# Recognition of a helical surface on a UAS domain

A protein surface that sets carboxylates beside exposed leucine and methionine poses two chemical problems at once. A partner has to cover the nonpolar side chains while leaving the neighbouring charges either paired or in water. The nanobody in this study faced such a site, built from helices and adjoining loops, on a UAS domain-containing protein from flowering plants (Mesangiospermae).

Target sequence: MGHLTRAKLEASSLDKWLLINLQSTEEFSSHMLNRDTWANEAVAQTIRSNFIFWQVYQDTGEGRKVCTYYHLVSVPAILLIDPITGQKMRGWSGMVYPDSLLEDLMPYLEKGPKEHHAAQPQKRPRKVDQETSMVRQ

Starting nanobody: EVQLVESGGGLVQPGGSLRLSCTASGMILSIFLMGWYRQAPGNQRELAATINRGDRTIYADSVKGRFTISRDKNTVYLQMNSLKPEDTAVYYCHLLAKLPGRRIGYYWGQGTQVTVSS

Numbering runs sequentially along each chain and follows no antibody scheme. All structures and binding effects described here were computed, and none was measured. Each step altered the current lead, meaning the best design up to that point, and was judged against it.

## The CDR3 and CDR2 contacts

The first step made the K98Y+R102N+I104Y variant, whose predicted interaction with the target suffered badly. In the starting nanobody, K98 formed a salt bridge with target E103, I104 rested against target D99 and L102, and R102 only grazed D99. The variant could not be placed reliably on the target. Losing two positive charges near an acidic patch may have mattered, as may the bulk of two tyrosines, but these effects could not be separated.

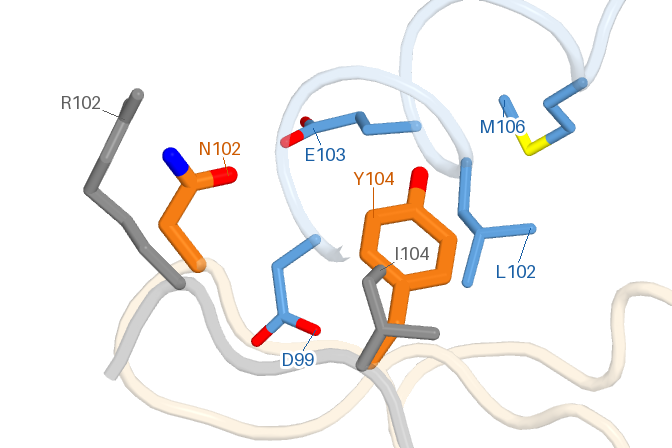
I104Y and R102N, laid onto the earlier pose near target D99, L102, E103 and M106, with old side chains gray, new ones orange and target residues blue. Throughout, dashed lines are the polar contacts of just the one model drawn; the text counts only contacts that most of the models share.

Predicted affinity following R53S turned out far lower. This CDR2 arginine had formed a salt bridge with target E110, which a short, neutral serine cannot reproduce. No dependable binding pose remained, suggesting that the ion pair helped anchor the loop.

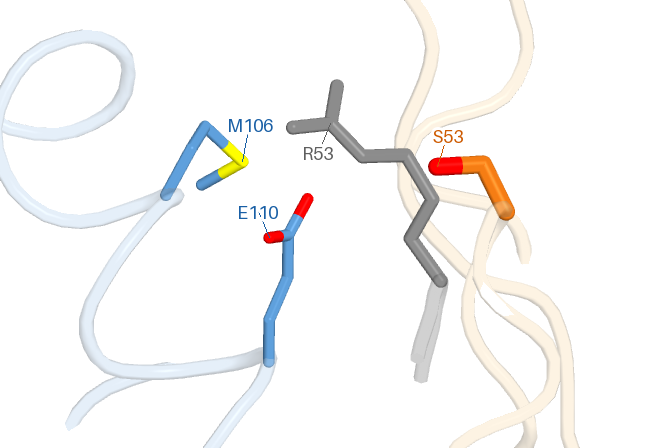
R53S beside target M106 and E110.

The L96H change severely hurt modelled binding. L96, in CDR3, had lain against target L102, and with histidine the complex became uncertain. A rigid, polar ring was probably a poor substitute in a contact between two aliphatic side chains.

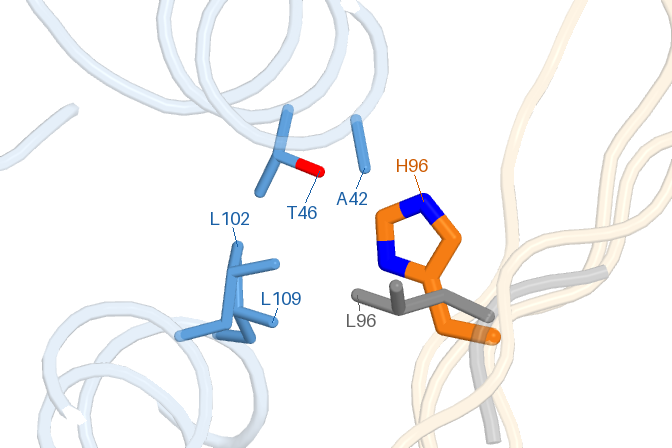
L96H, laid onto the earlier pose among target A42, T46, L102 and L109.

## Around target Q45 to N50

The computed outcome for I58N, compared with the current lead, was a loss. In CDR2, I58 had leaned on target N50, whereas asparagine made a hydrogen bond to the backbone of target S49. Framework Y37 and L47 gained packing against target Q45 and S49, respectively, but binder N52 lost its packing with target L109, and binder Y106 its packing with Q45. The new hydrogen bond apparently did not repay these losses, perhaps because an amide must shed water to form one.

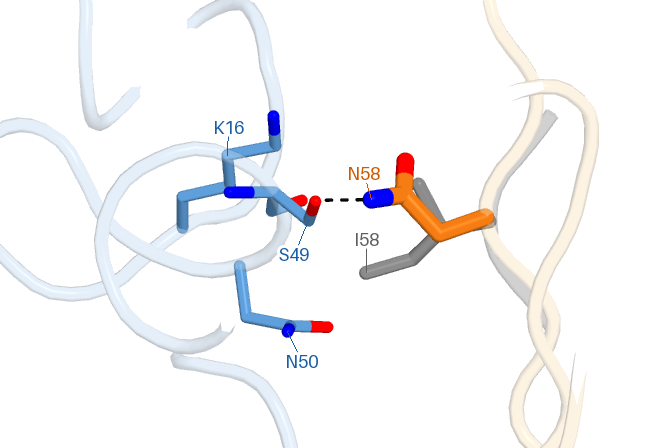
I58N with target K16, S49 and N50.

For the G105E variant, the interface was predicted to bind better. Neither glycine nor glutamate at this CDR3 position touched the target consistently, and the differences appeared in the framework. Binder Y37 gave up its hydrogen bond to target S49 and settled against target R48, binder R45 made a backbone hydrogen bond with R48, and binder L47 met S49. Replacing a flexible glycine may have restrained the loop and reseated the nanobody, although the contacts did not establish a cause. G105E was carried forward.

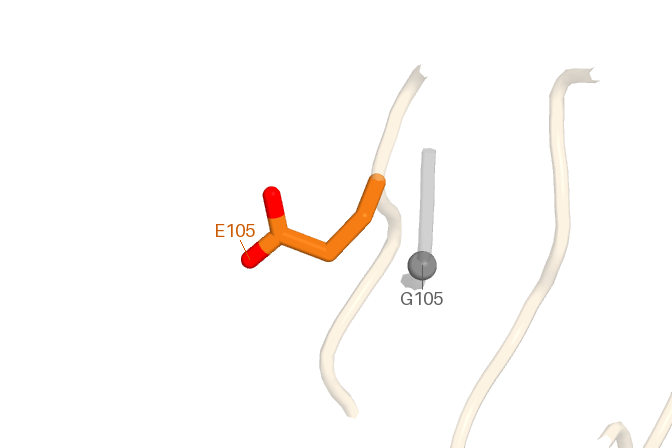
G105E, with no target residue close enough to be drawn.

## Across the CDR1, CDR2 and CDR3 surface

The modelled interaction between the target and the F32L variant was essentially unaffected. Leucine preserved the contact that this CDR1 phenylalanine had made with target M106, and binder I104 now reached M106 too. Nonpolar cover for the methionine therefore seemed sufficient, with no need for an aromatic ring. The current lead kept F32.

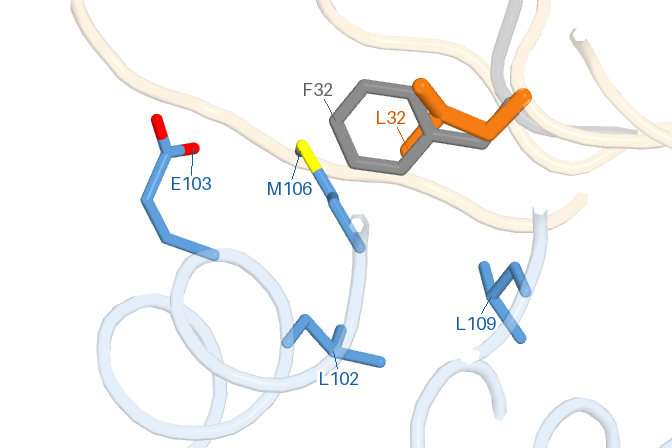
F32L near target L102, E103, M106 and L109.

Affinity following R56K was computed to be much lower. In CDR2, R56 had formed a salt bridge with target D15, donated a hydrogen bond to its backbone and lain along target E110 and K111. Lysine kept the charge but yielded no reliable pose, suggesting that arginine's reach and flat, hydrogen-bonding guanidinium group also mattered.

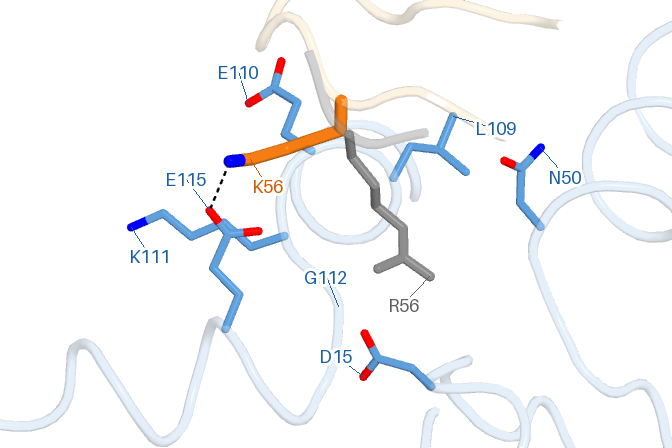
R56K among target D15, N50, L109 to G112 and E115.

The L96T change was predicted to hurt binding greatly. In the current lead, L96 now sat against target A42 and T46, and threonine left the docking unresolved. Like histidine, it brought polarity to a position that appeared to favor a nonpolar side chain, and it was also shorter than leucine.

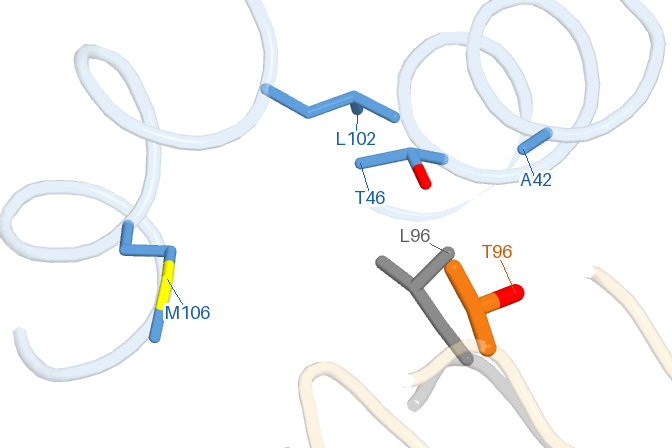
L96T with target A42, T46, L102 and M106.

The predicted outcome for N52A+K98R+Y106W, set against the current lead, was a gain. In CDR2, alanine retained the contact of N52 with target L109 but surrendered its hydrogen bonds to target N50 and the L109 backbone. In CDR3, R98 preserved the salt bridge to target E103, and W106 covered target A42 and Q45, as tyrosine had. Elsewhere, binder L33 gained contact with N50 and L109, and binder R53 added packing against E110, while binder R56 lost its salt bridge to D15. A smaller residue at 52 may have let the surfaces approach, and the indole may have covered more helix, but no single change could be credited. All three entered the current lead.

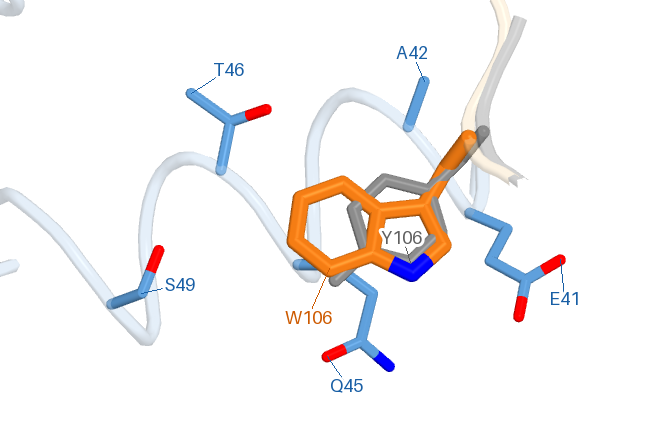
Y106W beside target E41, A42, Q45, T46 and S49.

For the F32W+R56Y+E105D variant, the modelled interface bound far worse. F32 had covered target M106, and E105 had merely brushed target A42. R56 had held the backbone of target D15 while lying along E110, K111 and G112. The variant had no trustworthy pose. Removing R56 was a plausible cause, given the lysine result, but the larger ring at 32 and the shorter acid at 105 could also have contributed.

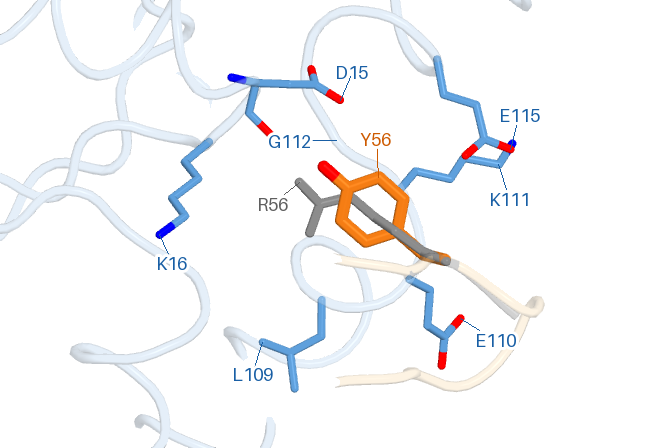
R56Y, laid onto the earlier pose near target D15, K16, L109 to G112 and E115.

## CDR3 beside target D99

The predicted interaction of the R103K variant with the target was about the same. Arginine and lysine each made only glancing contact with target D99, so exchanging one cation for another probably disturbed little at this peripheral position. R103 stayed in the current lead.

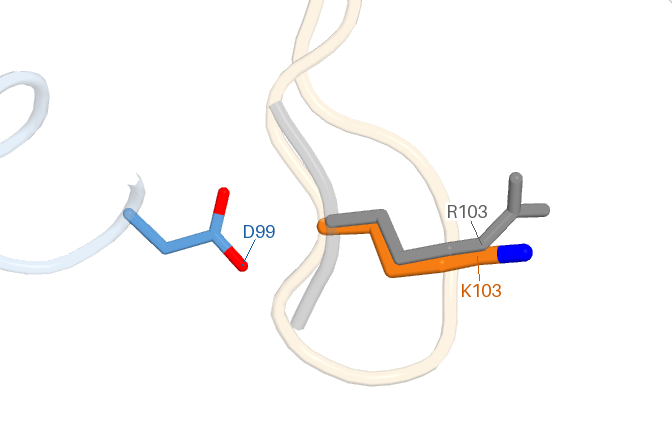
R103K next to target D99.

Computed affinity following F32M+A52N+I104L turned out far lower. F32 had touched target M106, and A52 target L109. I104 had nestled against target L102 and E103, with a backbone hydrogen bond to D99. No credible complex was obtained. The changes were chemically modest, and asparagine had occupied position 52 before, so the lost contacts offered no clear culprit. Side-chain shape may have counted as much as hydrophobicity.

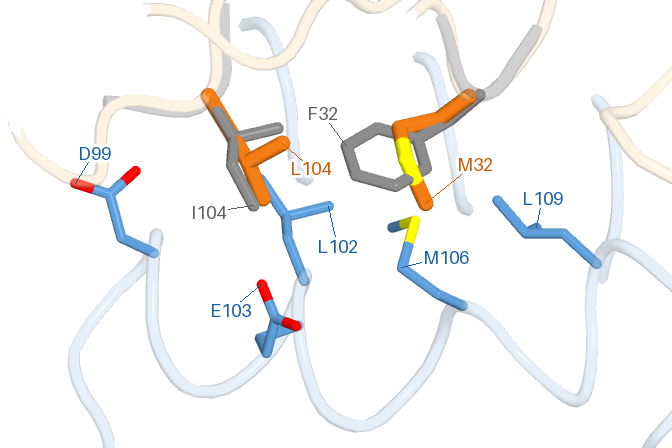
I104L and F32M, laid onto the earlier pose with target D99, L102, E103, M106 and L109.

## CDR2 against the target loops

The R56W change sharply hurt predicted binding. Tryptophan offers a flat face, as arginine does, but it is uncharged and bulkier, with only one side-chain hydrogen-bond donor. It gave no settled pose to replace the hold of R56 on the target's D15 backbone and E110 to G112.

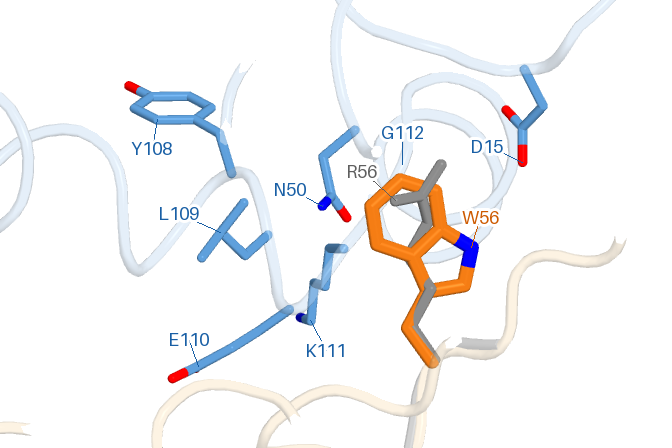
R56W, laid onto the earlier pose near target D15, N50 and Y108 to G112.

The modelled outcome for R56A, relative to the current lead, was a heavy loss. A pose survived, but alanine only skimmed target E110, and the other contacts of R56 disappeared. Binder A52 also parted from target L109, and binder I104 lost its backbone hydrogen bond to D99. Since small, aromatic and cationic replacements had all fared poorly, arginine seemed to supply a particular combination of length and hydrogen bonding that steadied the wider interface.

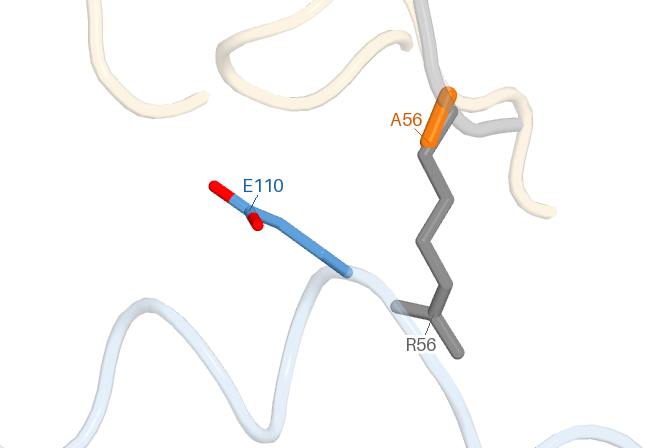
R56A beside target E110, with the old binder laid onto the new pose.

## The face from target T46 to E110

For the R53N+R103L+I104N variant, the interface was expected to bind much worse. R53 had paired with target E110, R103 had grazed target D99, and I104 had covered target L102 and E103. The variant's position on the target was uncertain. It lacked two cations near acidic residues and put an amide in place of a nonpolar contact. The R53S result suggested that losing the salt bridge alone could have been enough.

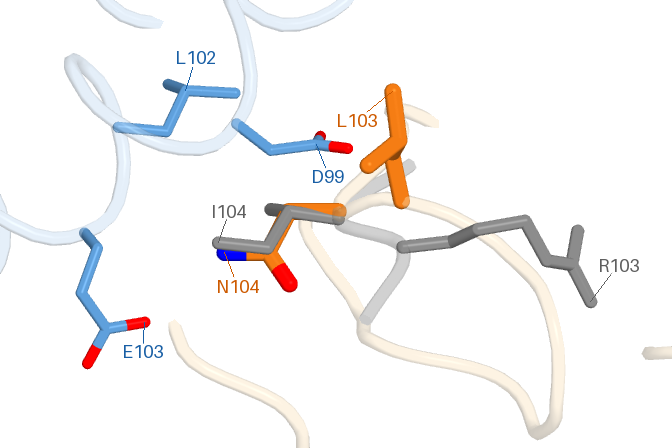
I104N and R103L, laid onto the earlier pose near target D99, L102 and E103.

The computed interaction between the target and the L33M+R53F+L96I variant suffered greatly. L33 had bridged target N50 and L109, R53 had engaged target E110, and L96 had rested on target T46. No convincing pose emerged. Phenylalanine cannot form an ion pair, consistent with the other losses involving position 53, while the effects of reshaping the two leucines remained unknown.

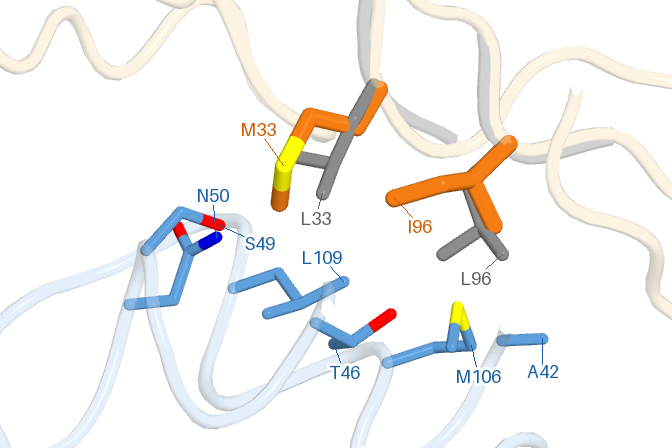
L33M and L96I, laid onto the earlier pose among target A42, T46, S49, N50, M106 and L109.

## The assembled interface

The best design overall carried N52A+K98R+G105E+Y106W. It was predicted to bind far better than the starting nanobody, and its interface was modelled with confidence.

Final nanobody: EVQLVESGGGLVQPGGSLRLSCTASGMILSIFLMGWYRQAPGNQRELAATIARGDRTIYADSVKGRFTISRDKNTVYLQMNSLKPEDTAVYYCHLLARLPGRRIEWYWGQGTQVTVSS

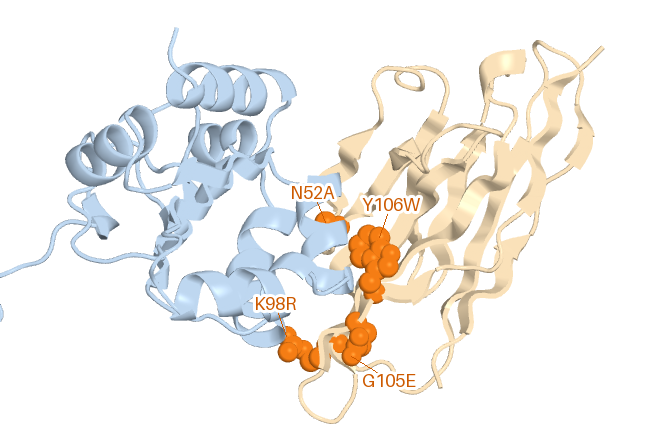
The final complex, with the target pale blue, the binder pale orange and the side chains that differ from the start as orange spheres.

The predictions favored a binder that met this target's acidic and loop residues with arginines: R53 paired with target E110, and R56 reached the D15 backbone while lying along E110 to G112. Position 98 supplied a cation for target E103, with arginine in the best design.

Nonpolar side chains covered the helices. Leucine was preferred at binder position 96, near target T46, and isoleucine at 58, beside target K16 and N50. Either phenylalanine or leucine at 32 served target M106. Binder L33 and A52 against target L109, I104 against L102, and W106 over A42 and Q45 completed this surface, although none was tested alone. Framework Y37, R45, L47 and W108 extended it along target E41 to S49, and glutamate was favored over glycine at binder position 105 despite scarcely meeting the target.

The models argued against replacing R53 or R56, even with lysine in the case of R56, and against polar residues at 96 or asparagine at 58. They favored keeping the arginine anchors and the close nonpolar fit over trading either for an added hydrogen bond.